How does a small protein grip a surface where greasy aromatic rings lie among charged carboxylates? Rings are usually best covered from water, while buried charges need polar partners. That is the problem posed by this site on a SET domain-containing protein-lysine N-methyltransferase from Verrucomicrobiota, and the binder facing it is a nanobody. All structures and binding outcomes here are computed predictions, not measurements.

Target sequence: MSKIQKWTAEDFEIRTSTIEGAGMGLFARHAIGKEDTIGYYTGEVITEKEFHDPNRPFSAYVMWVTKDHILVGEGPKANYTRYINHDDEPNAFLVVSSRWKTARFQALRDIEPGEEILFDYGEDYWE

Starting nanobody: EVQLVESGGGVVQPGGSLRLSCVASRIAIRRLPIAWYRQTPGNQRDWLATIIGSSFISYADSVKGRFTVSRDNAKNTVYLQMNSLRPEDTALYYCRDLKRDYWGQGTLVTVSS

The two are predicted to dock like this:
Amino acid sequence: MSKIQKWTAEDFEIRTSTIEGAGMGLFARHAIGKEDTIGYYTGEVITEKEFHDPNRPFSAYVMWVTKDHILVGEGPKANYTRYINHDDEPNAFLVVSSRWKTARFQALRDIEPGEEILFDYGEDYWE
Amino acid sequence: EVQLVESGGGVVQPGGSLRLSCVASRIAIRRLPIAWYRQTPGNQRDWLATIIGSSFISYADSVKGRFTVSRDNAKNTVYLQMNSLRPEDTALYYCRDLKRDYWGQGTLVTVSS
């Protein structure tokens, strides 16, 4: 089933992003079919209050699932999806489920080997 | 480089209202996760509200029901509408780009009776 995750970290390459100033990016090693689940965003779970605590180190790697369930893509709980960067011409989209407390990336179209995985901020799909 | 500029602060009596603006330059504000904070002298900045994407908005309990955040993409602006203002709302108000950790310079709100 195309919505079941069939890709893992080994199917991607982390290297310098095609987006100027974005640092590292995530690249497909293999062709990825439209609507395939690329992966789930993982990390430390915190609340919005904790995220804004001035004693907490800043991180740009965050994914809001709900007010009380924010994923911070730092440290050993993070996975390869933290490297997915923004672009106005995305090839992936974000699906957020407040019921299941998940955020996953799915391919918006077929993705060829060697392409950088990109999504557009603010174009989230909510389940 | 991205810049954020707050405006709309001023002096208001208790029970009054103000609308603050946070105008972004060099990037479309629809792409920015924006939060509002405030700070009083000698204290750390307190989070007030966050707006992300088309539909995610959250508020701190201390301002829920009185403050409303909104975005006008055509004007590249995020607003903070503050109603039923109290003397304890007196502070320097900042907007913050949560992706790049940029802050505006702040706009002063004084609620005095």

Residues are numbered sequentially along each chain, not by an antibody scheme. Each variant is made from the baseline, the best design so far, and compared with it.

What does G53S, in the binder's CDR2 loop, do? The variant is expected to be a stronger binder and becomes the baseline. Gly53 only grazes the target's Gly122, and Ser53 has no lasting contact, although the binder's Phe56 now reaches the target's Thr66. Serine restricts the backbone more than glycine does, so the benefit may come from a steadier loop.

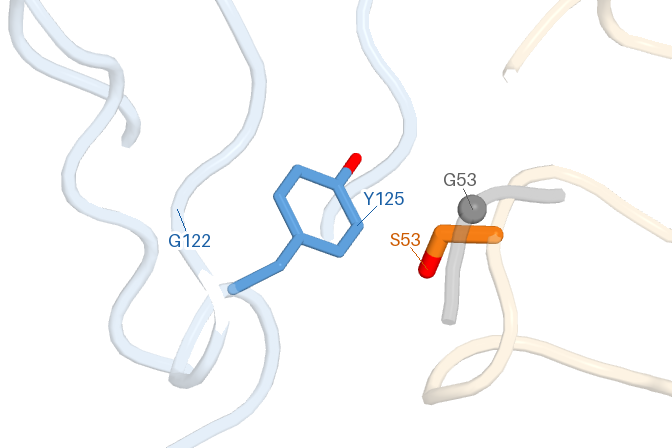
G53S beside target Gly122 and Tyr125, with the old residue in gray, the new in orange and the target's in blue. In every panel, a dashed line is a polar contact in that particular model; the text follows the consensus of the predictions, so the two can differ.

What happens with S58G, further along CDR2? A weaker binder is expected, so Ser58 stays. Its hydroxyl forms a hydrogen bond with the target's Glu48, which glycine merely brushes. New contacts appear elsewhere, including binder Ile52 against target Trp126, but they apparently cannot make up for taking a partner from the carboxylate.

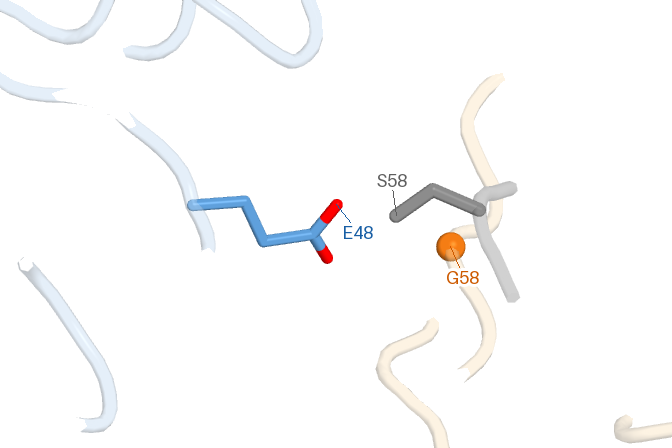
S58G with the target's Glu48.

How does I52F, also in CDR2, fare? It is expected to be a weaker binder and is set aside. Ile52 rests against the target's Trp64 and Tyr121, whereas phenylalanine meets Phe51, Trp64 and Trp126. The nanobody shifts, and its Arg30 loses a salt bridge to the target's Asp120. The larger ring seems to fit only by disturbing the rest of the interface.

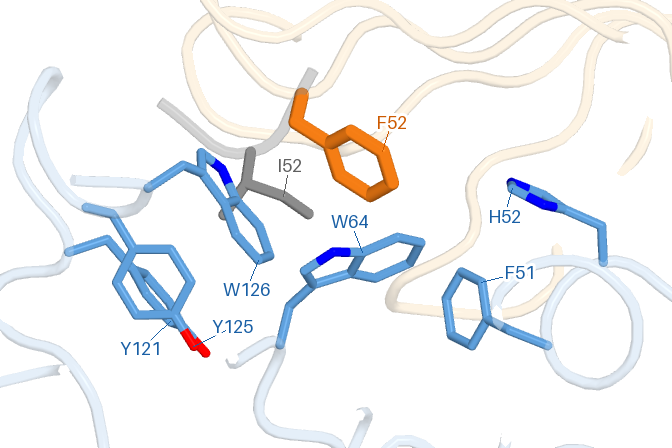
I52F among target Phe51, Trp64, Tyr121 and Trp126.

Where does S55T, which adds a methyl group in CDR2, lead? Binding is expected to be about the same, and the baseline stands. Ser55 lies against the target's Trp126, which threonine hardly reaches. Meanwhile binder Ser54 gains a hydrogen bond to target Glu123, and binder Phe56 meets target Val65, so small gains and losses may cancel.

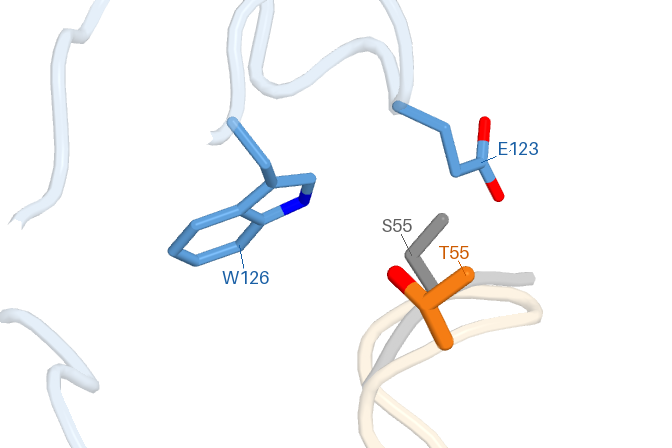
S55T near target Glu123 and Trp126.

What about R30K, an exchange of positive side chains in CDR1? Predicted binding is essentially unchanged, and Arg30 is retained. Arginine forms salt bridges with the target's Asp88 and Asp120, while lysine only skims Asp88. The contacts do not explain why losing those bridges costs so little.

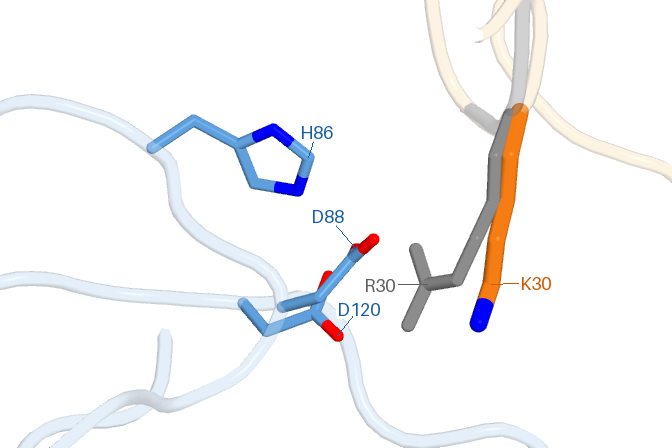
R30K with target His86, Asp88 and Asp120.

Back in CDR2, what follows from F56V? This variant is expected to be a weaker binder and is dropped. Phe56 spreads across the target's Trp64, Thr66 and Trp126. Valine touches Tyr125 and Trp126 but gives up Trp64 and Thr66, and the bridge from binder Arg30 to target Asp120 also goes. A small hydrophobic group probably cannot span this patch.

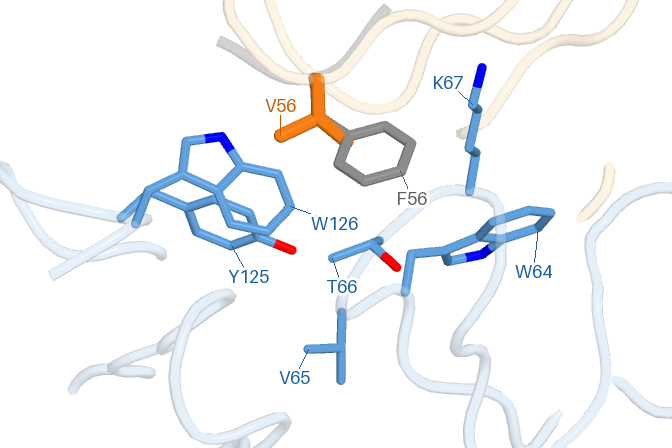
F56V amid target Trp64, Thr66, Tyr125 and Trp126.

And F56Q, at the same position? Here too the expectation is a weaker binder, so Phe56 remains. Glutamine makes only glancing contact with the target's Trp64, Val65 and Tyr125, and a new hydrogen bond from binder Lys99 to the backbone of target Ala60 does not rescue it. Together with valine, it suggests that this patch favors a side chain both broad and nonpolar.

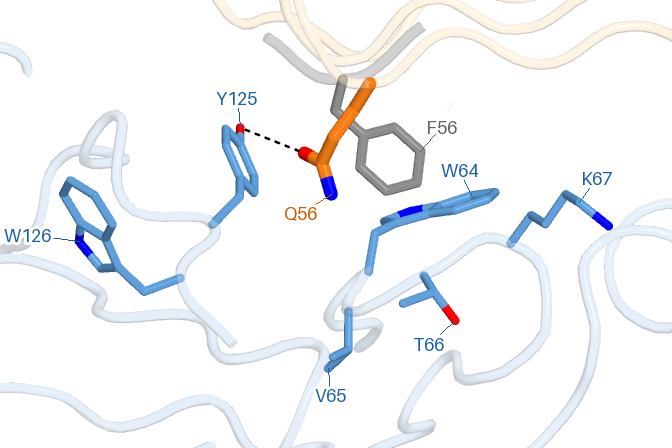
F56Q amid target Trp64, Val65, Tyr125 and Trp126.

What comes of I52M/S55K/D101Y, spanning CDR2 and CDR3? The combination is expected to be a far weaker binder and is discarded. In the baseline, Ile52 contacts target Trp64 and Tyr121, Ser55 contacts target Trp126, and Asp101 contacts target Phe58. The variant cannot be placed reliably on the target, so there are no new contacts to read, and no single substitution can be blamed.

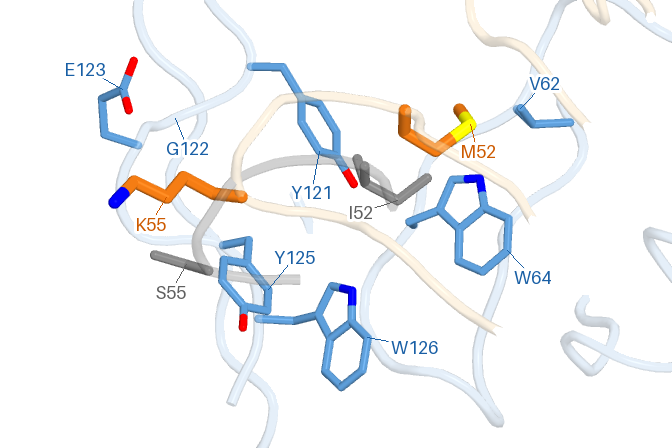
S55K and I52M with target Trp64, Tyr121, Glu123 and Trp126.

How does CDR3 respond to L98F? The result is expected to be a weaker binder, and Leu98 is kept. Leucine nestles against the target's Phe51, His52 and Trp64, while phenylalanine loses Trp64. Hydrogen bonds from binder Tyr37 to target His52 and from binder Thr50 to target Glu48 also disappear. Both side chains are hydrophobic, which points to shape as the likely difficulty.

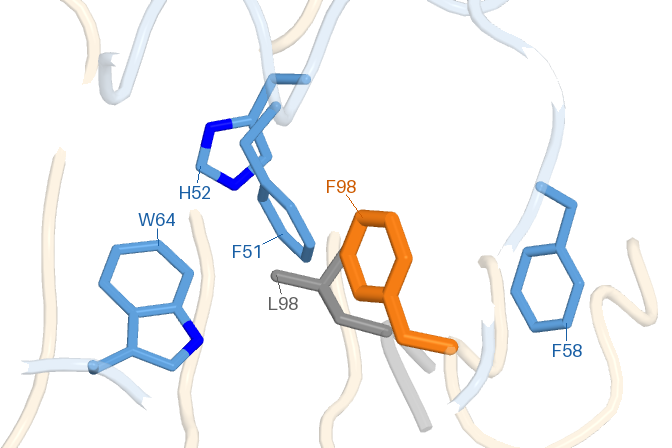
L98F beside target Phe51, His52, Phe58 and Trp64.

What is the effect of I52R/S53G/L98R, across CDR2 and CDR3? A far weaker binder is expected, and none of these substitutions is carried forward. Ile52 and Leu98 both lean on the target's Trp64 in the baseline, but the variant has no dependable bound arrangement. Putting charges into that aromatic patch is a plausible cause, though it cannot be separated from the return to Gly53.

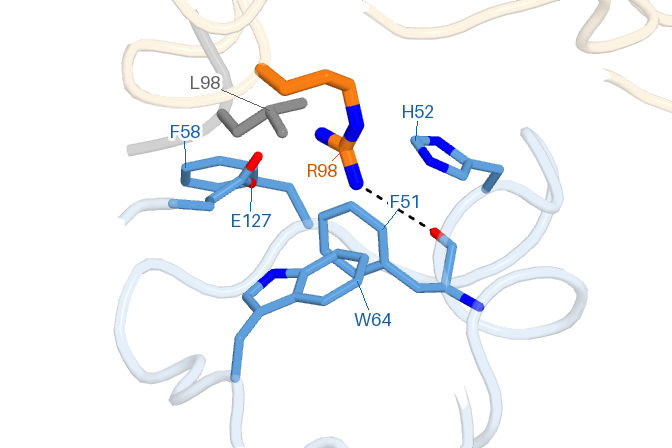
L98R with target Phe51, His52, Trp64 and Glu127.

What does S55L bring to CDR2? It is expected to bind about as well as the baseline, which keeps Ser55. The serine's contact with target Trp126 is lost, and leucine finds no consistent partner. As with threonine, the outcome suggests that this contact contributes little.

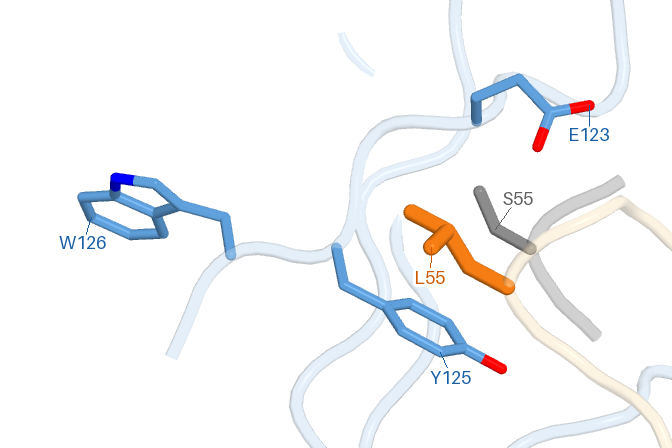
S55L near target Glu123, Tyr125 and Trp126.

How about I52S, in the same loop? This one is expected to be a far weaker binder, so Ile52 stays. With the hydrocarbon that met the target's Trp64 and Tyr121 cut back to a small polar group, no convincing complex emerges. Since phenylalanine also falls short, the position seems to need nonpolar bulk of moderate size.

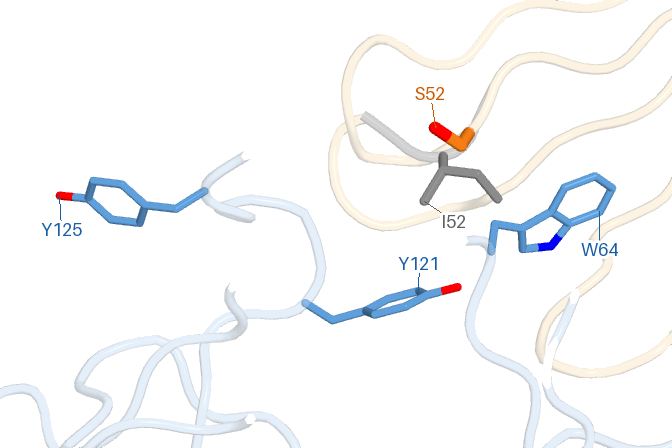
I52S with target Trp64, Tyr121 and Tyr125.

What happens when CDR3 takes L98Q? The variant is expected to be a far weaker binder and is not kept. Of leucine's target partners Phe51, His52 and Trp64, glutamine retains only Phe51, and binder Thr50 loses its hydrogen bond to target Glu48. Glutamine is near leucine in size, but its amide is costly to remove from water, which may explain its poor showing among these rings.

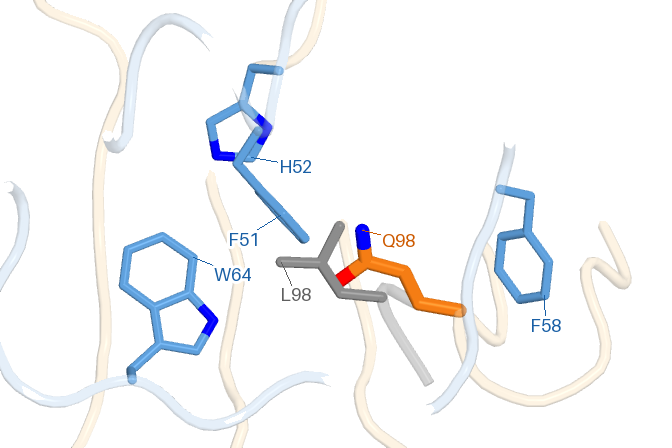
L98Q beside target Phe51, His52, Phe58 and Trp64.

One residue along, what does K99L do? A stronger binder is expected, and this becomes the baseline. Lysine and leucine alike only graze the target's Phe58 and Ala60, so the gain may be indirect. Binder Pro33 now meets target Tyr121, binder Phe56 reaches target Lys67, and the salt bridge to target Asp88 passes from the binder's Arg30 to its Arg31.

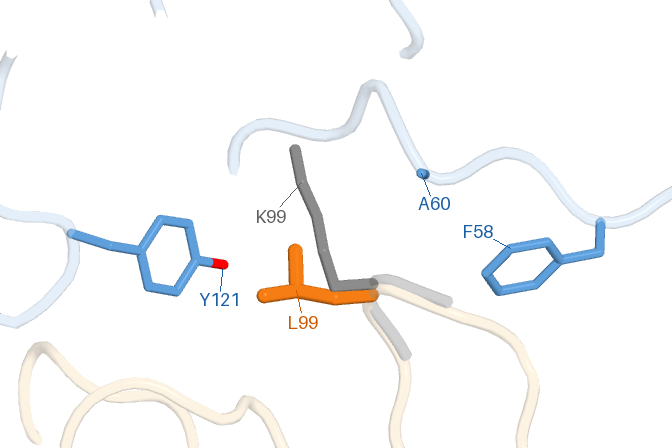
K99L with target Phe58, Ala60 and Tyr121.

How does T50W/S58R/L98F, in CDR2 and CDR3, compare? It is expected to be a far weaker binder, leaving the baseline in place. There, Thr50 hydrogen-bonds to target Glu48 and His52, Ser58 also bonds to Glu48, and Leu98 sits against target Phe51 and Trp64. With all three enlarged, the nanobody's position becomes uncertain. Crowding is a reasonable guess, and L98F is unfavorable alone in the previous baseline, but each substitution's share is unknown.

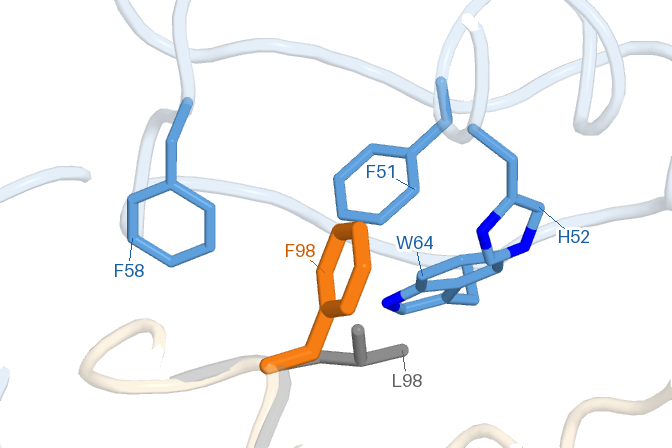
L98F, with the variant laid onto the earlier design's pose, beside target Phe51, His52, Phe58 and Trp64.

What results from P33A/L99R/D101N, in CDR1 and CDR3? The variant is expected to be a stronger binder, and all three substitutions enter the baseline. Pro33 touches the target's Tyr121, whereas Ala33 touches its Trp64. Arg99 lies against Tyr121, where leucine only brushed target Phe58 and Ala60, and Asn101 keeps aspartate's contact with Phe58 without the charge. Arginine's flat guanidinium group often suits aromatic rings, but the credit belongs to the set. Evidently position 99 can accommodate a positive charge in this setting.

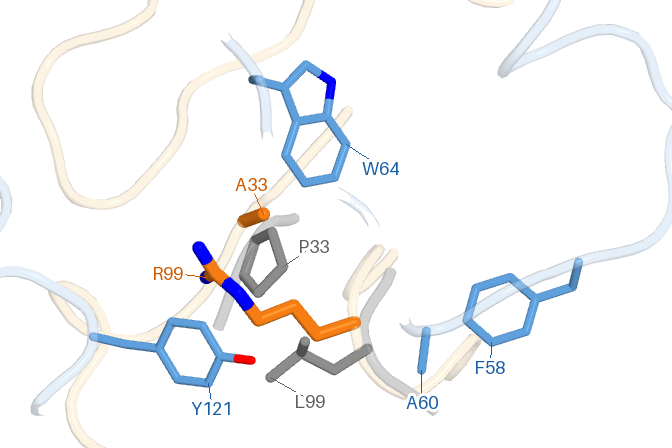
L99R and P33A with target Phe58, Ala60, Trp64 and Tyr121.

What does R100V change in CDR3? The expectation is a weaker binder, so Arg100 is retained. Both arginine and valine make only faint contact with the target's Phe58, and the contacts leave this outcome unexplained.

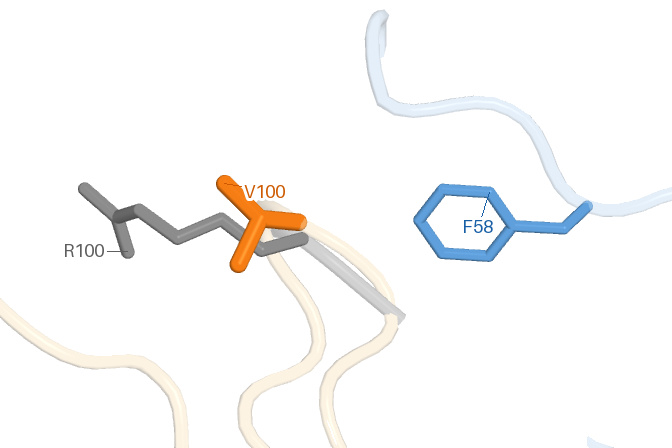
R100V near the target's Phe58.

The best design overall carries P33A/G53S/K99R/D101N relative to the start. It is expected to be a far stronger binder than the starting nanobody, and its interface is modelled with confidence.

Final nanobody: EVQLVESGGGVVQPGGSLRLSCVASRIAIRRLAIAWYRQTPGNQRDWLATIISSSFISYADSVKGRFTVSRDNAKNTVYLQMNSLRPEDTALYYCRDLRRNYWGQGTLVTVSS

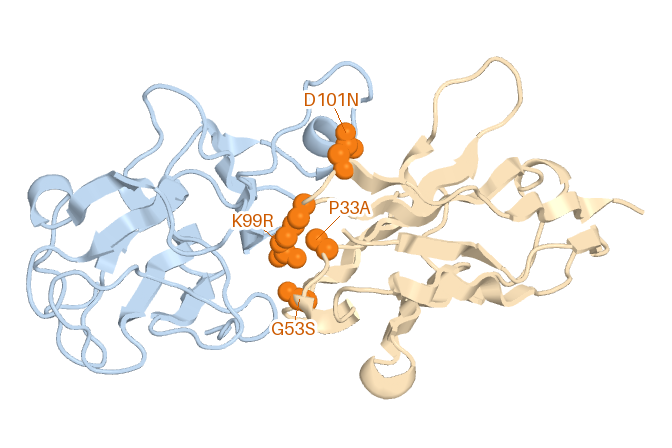
The final complex, with the target in pale blue, the binder in pale orange and side chains that differ from the start as orange spheres.

For this target, the predictions favor a closely fitted nonpolar core around its Trp64. On the binder, that means medium-sized aliphatic side chains at Ile52 and Leu98, the latter also covering target Phe51 and His52, and a broad ring at Phe56 that extends to target Trp126. Beside the core, they favor the small hydroxyl of Ser58 facing target Glu48. Binder Thr50 also bonds to that carboxylate and joins framework Tyr37 and Trp47 in bonding to target His52, though these three are not tested individually.

Around the edge, binder Arg30 and Arg31 pair with the target's acidic patch of Asp88 and Asp120, with lysine tolerated at position 30. The predictions also favor Ser53, Arg100 and the combination of Ala33, Arg99 and Asn101, while position 55 accepts serine, threonine or leucine. They disfavor polar side chains at binder positions 52, 56 and 98, phenylalanine at 52 or 98, a smaller side chain at 56, and loss of the hydroxyl at 58.